Designing a minibinder against a short chain dehydrogenase

The target is a short chain dehydrogenase, and the sequence used here may cover just one domain of it. The site consists of an exposed β-strand and the helices and loops around it.

Target sequence: MIGLYQPGYGVYAATKAAVEAMTHILAKELGSRRITVNAVAPGPVETRLFLEGKSEQQVRAIAAMNPFGRLGQPDDIAGIVAFLTGRDGGWVNGQVIRANGGVV

The binder has 90 residues. Its first strand pairs with the target's exposed strand, while a loop and a helix rest on the surfaces nearby.

Starting design: MPYRRIVLLEFPPPSSGGGGPPVVIELEVSTNENGRLVLKRVKVIAPSDPEELEEYEEILEAIKKAIKKNGEAEEEEDEEFEEEFEFVVQ

This is the structural model for those sequences.
């Protein structure tokens, strides 16, 4: 977490740490009620609004930082959420999952 | 027997750069009496402008479709999706 503390990102970093702590603690508090709690943190995802105001060159530069050489798609995020919220996801609990193709 | 899942989606702040808080969207999914998935709650916890939700609509729609597909009987779409949008500005 220390490497994520960049100038200008203080509120972002603090809020992100709070979400991670809340996820873990809520998972512990709600387990007896058969409730799971997880967080998903996407990377850049190709949506109309993401593309607005960016040149093709800018978009390619962002995609190139990803190990897969592409942006995420909405379905890439939807898949992990559907798994976590379905029958088969019940043992994943209290976890913060970065769903970003490995960019971080 | 019903179960309940909470997923917190943590997005970086929209377009305004990285200095603001992340946008956090809470999803709650549970099973109904028939064992089908119900999306009971979609709640924005972001501390600022509810209009920011527009930037994530494509992702949220993909999520809703995937949850419905994952939990439906093969030939029916009678599964209830209960949606509740709530803006927390505090």
């Amino acid at each position: 977490m220390i490497g994520l503390y960049q100038p200008g990102y203080g509120v972002y970093a603090a809020t992100k740490a709070a979400v991670e702590a809340m996820t873990h603690i809520l998972a512990k508090e709600l387990g007896s009620r058969r409730i799971t709690v997880n967080a998903v943190a996407p990377g850049p995802v190709e949506t109309r609004l993401f593309l607005e105001g960016k040149s093709e060159q800018q978009v390619r530069a962002i995609a190139a930082m990803n190990p897969f050489g592409r942006l995420g798609q909405p379905d890439d995020i939807a898949g992990i959420v559907a798994f976590l919220t379905g029958r088969d996801g019940g043992w994943v609990n209290g976890q913060v999952i970065r769903a970003n193709g490995g960019v971080v | 027997m019903p179960y309940r899942r909470i997923v917190l989606l943590e997005f970086p702040p929209p377009s305004s750069g990285g200095g603001g808080p992340p946008v956090v969207i809470e999803l709650e999914v549970s099973t109904n009496e028939n064992g089908r998935l119900v999306l009971k709650r979609v709640k924005v916890i972001a501390p600022s402008d509810p209009e920011e939700l527009e930037e994530y609509e494509e992702i949220l729609e993909a999520i809703k479709k995937a949850i419905k597909k994952n939990g439906e009987a093969e030939e029916e779409e009678d599964e209830e999706f209960e949606e509740e949008f709530e803006f927390v500005v505090q």

Every structure and binding effect described here is a computational prediction, not a measurement. Each step alters the best design so far, and its changes carry forward only if the prediction improves. Numbered positions always refer to the binder.

Step 1 changes R to Y at position 5 and E to Y at position 58, and is predicted to be neutral. On the first strand, Y5 still lies against target T36 and T85 but lacks the arginine's hydrogen bonds to the target backbone at L84 and G86. In the helix, Y58 gives up target T47 and R48. The contacts do not explain why these losses are tolerated.

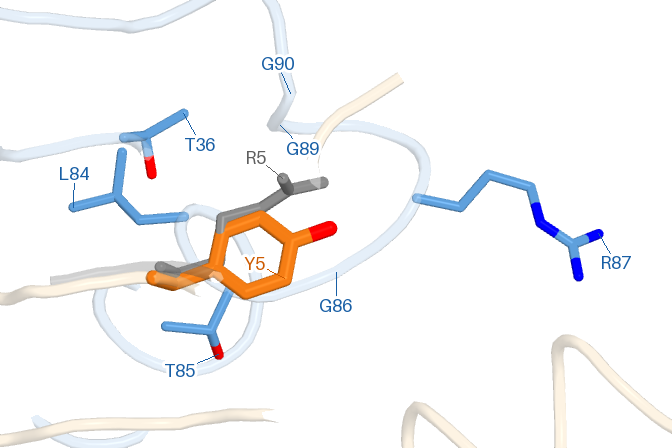
R to Y at position 5 near target T36 and L84 to R87, with the old side chain gray, the new one orange and target residues blue. Only one of the repeated predictions is pictured each time, with dashes for its possible hydrogen bonds; the text counts only contacts that most of the models share.

Step 2 combines R to Q at position 5, P to A at 13, G to S at 20 and I to S at 59. The modelled interface deteriorates. Binder I59 fills a largely nonpolar patch of target V45, T47, P74 and I77, which small, polar serine hardly reaches. That is a plausible cause, although binder Q5 also lacks the arginine's hydrogen bonds and A13 leaves target Y12.

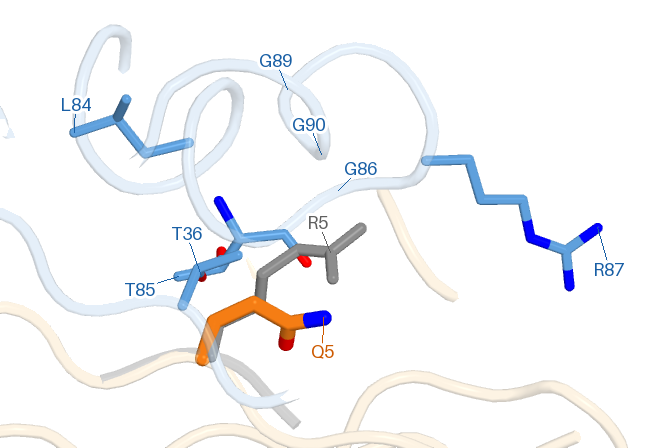
R to Q at position 5, beside target T36, T85 and G86.

In step 3, F to L at position 11 and E to Q at position 55 leave predicted binding about the same. The smaller leucine only grazes target P42, while glutamine keeps the helix in contact with target L49. Neither the ring nor the charge appears essential.

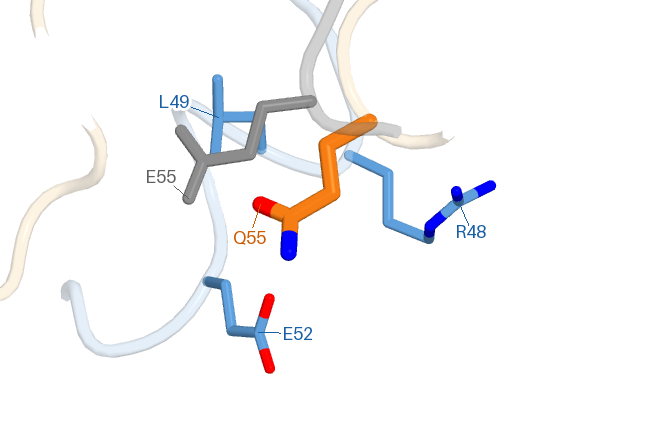
E to Q at position 55, with target R48, L49 and E52.

Step 4 brings I to R at position 6, L to N at 37, I to V at 63 and A to E at 66, and is computed to be neutral. Binder R6 retains the backbone hydrogen bonds to target T36 and N38, and its long aliphatic stem may stand in for isoleucine against target I35 and V37. Binder V63 still covers target A78 and V81. The starting design remains the best design so far.

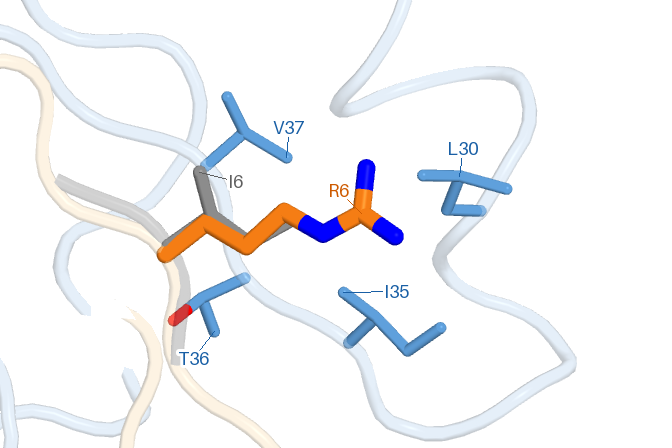
I to R at position 6, alongside target I35, T36 and V37.

Step 5, M to S at position 1 with V to M at position 42, is predicted to boost binding. Where methionine rests against target R34, the terminal serine forms a hydrogen bond, and binder R5 gains one to the backbone of target R87. Binder M42, on the third strand, makes no stable target contact, so any contribution from it is probably indirect. Both changes carry forward.

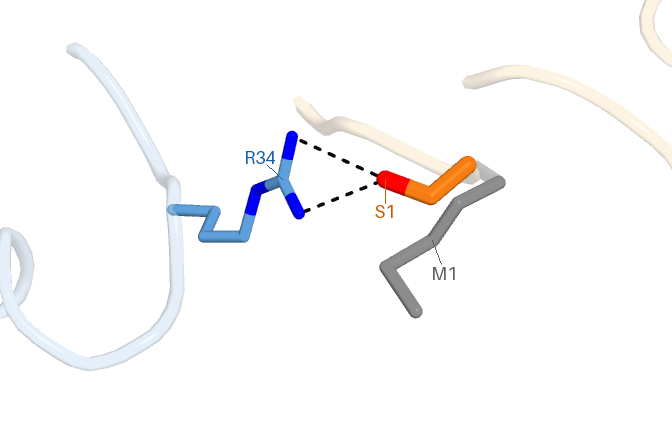
M to S at position 1, next to target R34.

Step 6 changes R to K at position 5 and P to K at position 21. By the model, this design is less likely to bind. Binder K5 bonds to the backbone of target G86 but not R87, in keeping with lysine's more limited hydrogen bonding. In the loop, K21 loses the proline's contact with target V11. Either change could be responsible.

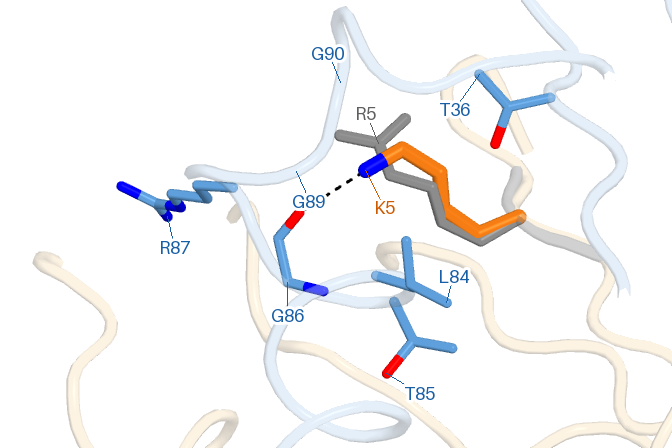
R to K at position 5, near target T85, G86 and R87.

Step 7 makes R to Q at position 5, E to Q at 10, E to D at 55 and I to M at 59, and is computed to be strongly unfavorable. Neutralizing position 10 on the first strand removes its salt bridge to target K16, although the backbone pairing survives. Binder Q5 again lacks the arginine's hydrogen bonds, and M59 loses target T47. These costs may add up.

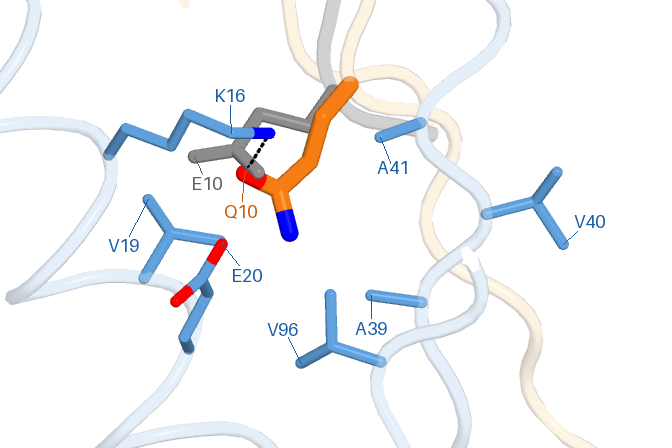
E to Q at position 10, among target K16, V19, E20 and V40.

Step 8 tries L to I at positions 8 and 9, E to D at 10 and G to A at 18. The modelled interface holds about level. Binder I8 preserves the strand pairing, and D10, though shorter, still forms the salt bridge with target K16. This suggests that charge matters more than length at position 10.

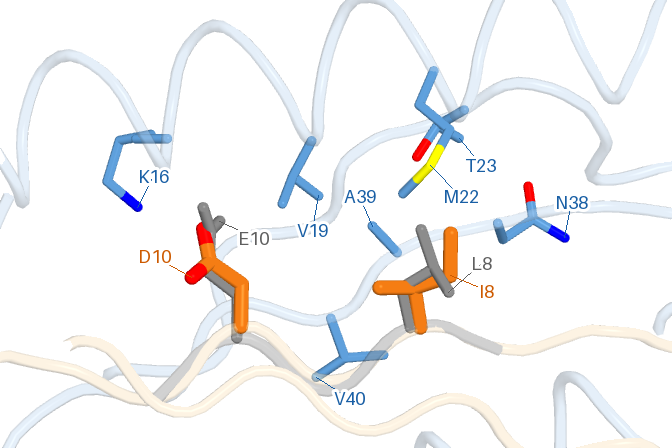
E to D at position 10 and L to I at position 8, with target K16, V19 and A39.

With L to K at position 8, E to Y at 10, A to L at 62 and I to L at 67, step 9 is predicted to diminish binding sharply. Binder Y10 touches target K16 but cannot pair with its charge, and K8 puts a charged side chain beside nonpolar target A39. The contacts of the two helix positions are unaltered, so the strand changes are the likelier causes.

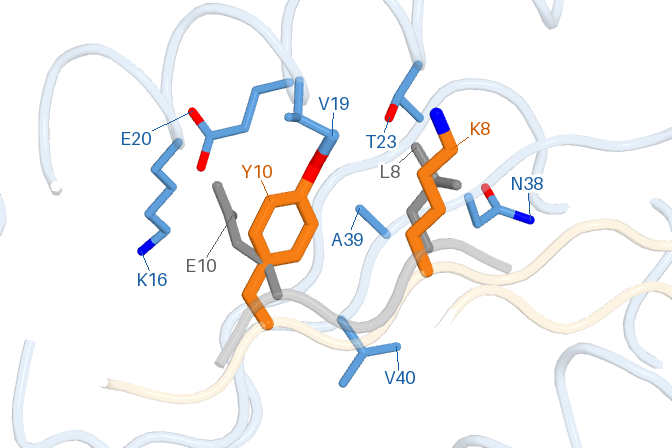
E to Y at position 10 and L to K at position 8, with target K16, V19 and A39.

Step 10 changes P to D at position 2, Y to K at 3, F to N at 11 and I to V at 59, and the modelled interface deteriorates greatly. Binder K3 loses hold of target G86 and R87, while N11 exchanges contact with target P42 for a backbone hydrogen bond to target Y12. The shorter V59 no longer reaches target V45 or T47. Thinner packing at several places probably contributes.

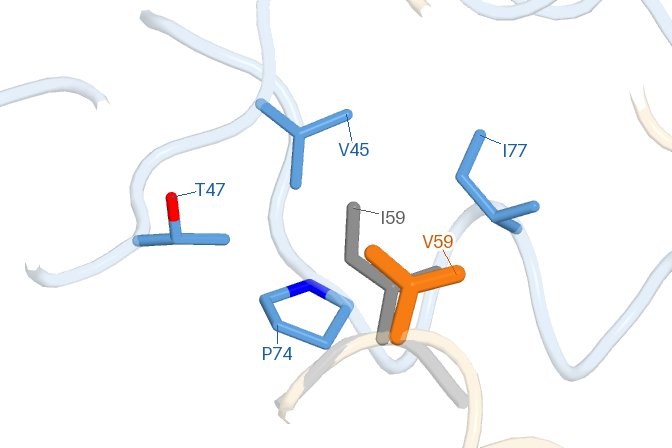
I to V at position 59, facing target V45, T47, P74 and I77.

Step 11 combines L to Q at position 8, P to K at 12, I to K at 63 and A to S at 66. It is predicted to be highly deleterious. The binder cannot be placed reliably, so its new contacts are unknown. One possibility is that lysine is poorly tolerated where binder I63 meets nonpolar target A78 and V81.

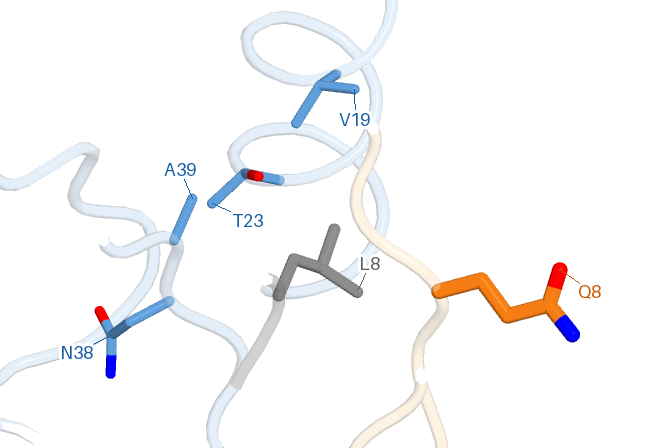
L to Q at position 8, laid onto the earlier design's pose near target V19, T23 and A39.

In step 12, R to L at position 4 and I to L at position 67 are computed to be unfavorable. Binder L4 removes a positive charge from beside target R33 and keeps the contacts with target I35 and T36, while L67 gains target A82. Binder R5 loses its bond to target R87, but otherwise the contacts offer little explanation.

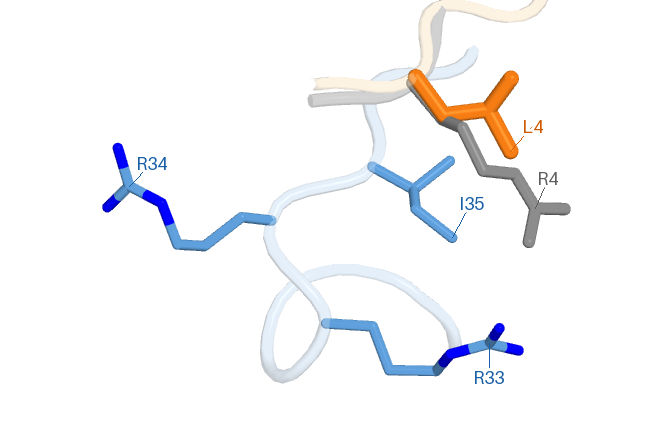
R to L at position 4, beside target R33, R34 and I35.

Step 13 pairs R to I at position 4 with G to P at position 20, and is predicted to diminish binding. Binder I4 maintains the strand pairing and extends it to target R34, and P20, like the glycine, only brushes target Y12. These contacts do not account for the decline, though proline may restrict the loop.

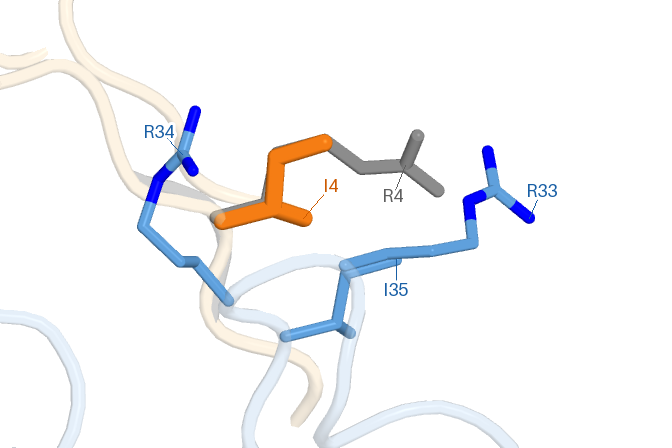
R to I at position 4, with target R33, R34 and I35.

Step 14 makes Y to D at position 3, R to I at 5, L to W at 8 and E to I at 55. The result is less likely to bind, by the model. Binder W8 reaches target V19, M22, T23 and L26, and D3 forms a salt bridge with target R34. However, positions 3 and 5 both let go of target G86 and R87. The added contacts apparently fail to offset the costs of this combination.

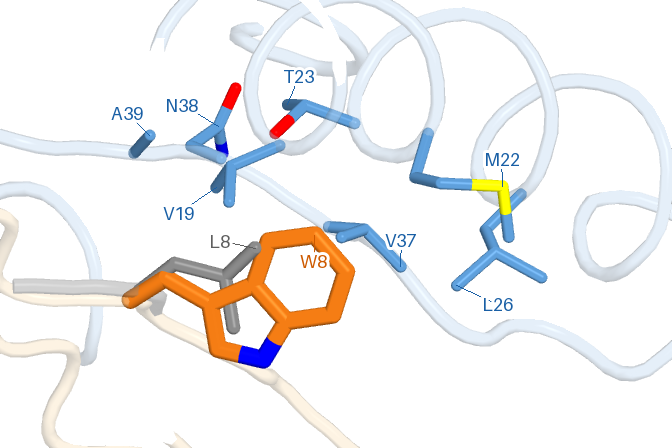
L to W at position 8, near target V19, M22, T23 and L26.

Step 15, R to E at position 4 with L to K at position 39, is computed to be very unfavorable. Glutamate might be expected to suit nearby target R33, yet no salt bridge appears. Position 39, on the third strand, has no lasting target contact before or after, so lysine there may disturb the binder's own fold. The two effects cannot be separated.

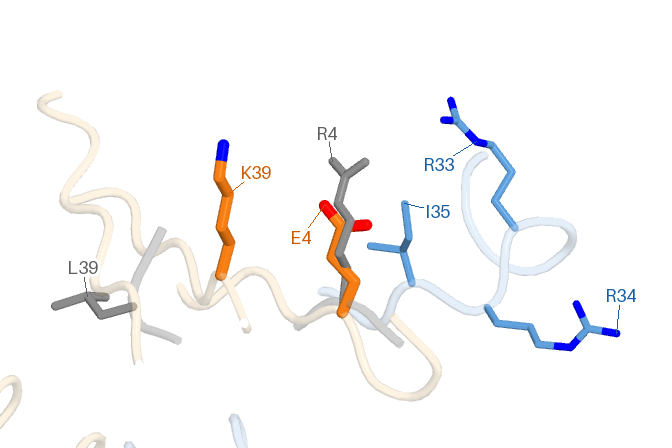
R to E at position 4 and L to K at position 39, with target R33, R34 and I35.

Step 16 changes L to A at position 9, P to E at 22, and L to F at both 27 and 37. The modelled interface improves. In the loop, E22 keeps target Y12 and T15, adds a backbone hydrogen bond to T15 and reaches target K16, whose charge may suit it. On the third strand, the larger F37 settles against target G86 and R87 as binder Y3 moves to target R34. Binder A9 and F27 make little or no target contact. No single change can be credited, and all four carry forward.

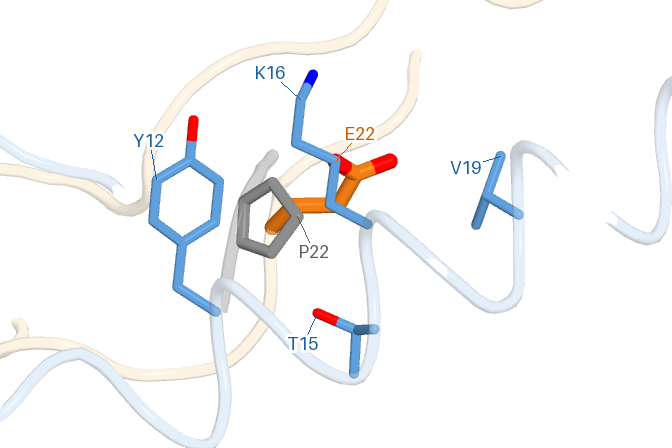
P to E at position 22, among target Y12, T15, K16 and V19.

Step 17 tries R to K at position 4 and A to L at position 9, and is predicted to be neutral. Lysine preserves the backbone pairing with target R34 and T36, and the restored leucine touches target V40 and P42. Alanine at position 9 therefore seems unnecessary for the preceding gain.

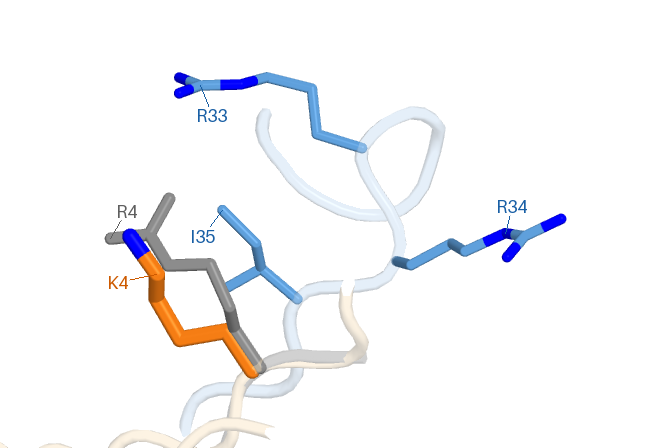
R to K at position 4, beside target R33, R34 and I35.

In step 18, R to K at position 4 comes with G to P at position 20, and the design is far less likely to bind, by the model. In the best design so far, binder G20 now shares a backbone hydrogen bond with target Y12. Here that bond disappears, the binder shifts, and K4 loses its strand pairing. Since lysine is tolerated in step 17, suspicion falls on proline, which is rigid and has no backbone NH.

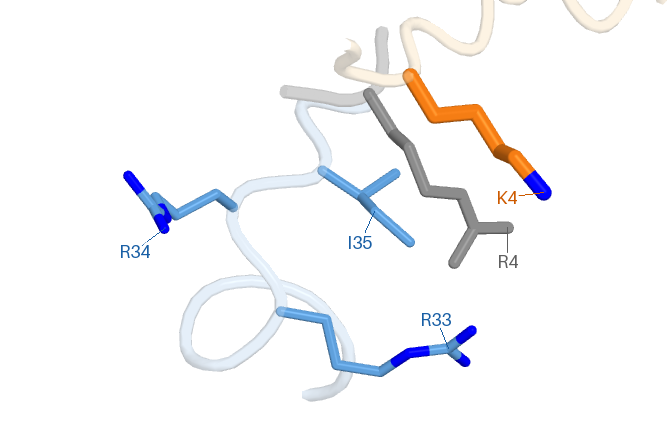
R to K at position 4, with target R33, R34 and I35.

Step 19 combines R to E at position 4, G to P at 20, I to V at 63 and E to D at 74, and is predicted to be strongly deleterious. Binder E4 and V63 keep the main contacts of their positions, and D74 trades a hydrogen bond with target R87 for a salt bridge. The loop loses its backbone bonds to target Y12 and T15, which again points to proline, although E4 also features in the poor prediction of step 15.

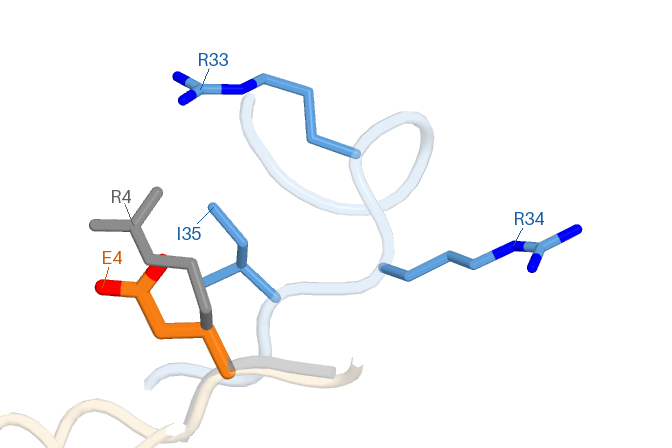
R to E at position 4, near target R33, R34 and I35.

The best design overall comes from step 16 and is computed to be far more favorable than the start, with a confidently predicted interface. It carries S1 and M42 from step 5, together with A9, E22, F27 and F37.

Final design: SPYRRIVLAEFPPPSSGGGGPEVVIEFEVSTNENGRFVLKRMKVIAPSDPEELEEYEEILEAIKKAIKKNGEAEEEEDEEFEEEFEFVVQ

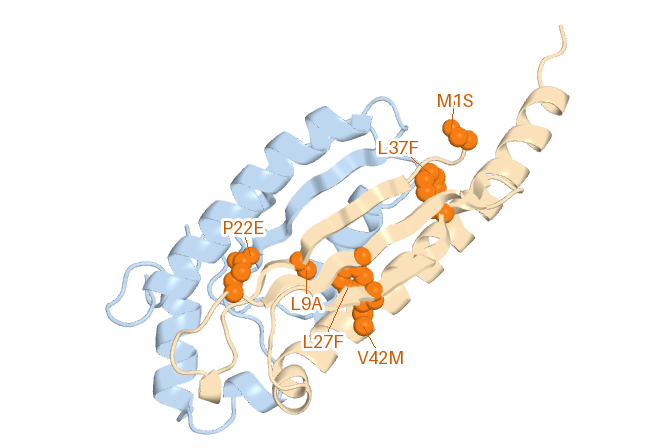
The whole final complex, with the target pale blue, the binder pale orange and side chains that differ from the start as orange spheres.

The predictions favor a binder whose positions 4, 6, 8 and 10 pair through the backbone with the target from R34 to V40. Along this strand, they point to an acidic residue at 10 for target K16, leucine or isoleucine at 8, and arginine or lysine at 4 despite nearby target R33. Position 6 accepts isoleucine or arginine. Arginine is the safest choice at 5, although the neutral tyrosine variant suggests that its hydrogen bonds are dispensable.

On either side of the strand, the predictions favor isoleucine at 59 against target V45, T47 and I77, isoleucine or valine at 63 against target A78 and V81, and glycine at 20 beside target Y12. Serine at 1, glutamate at 22 and phenylalanine at 37 add contacts within favorable combinations. The substitutions to avoid are proline at 20, an uncharged residue at 10, a smaller one at 59, an acidic or aliphatic one at 4, and lysine at 8, 39 or 63. Each of these preferences is inferred from changes made in groups.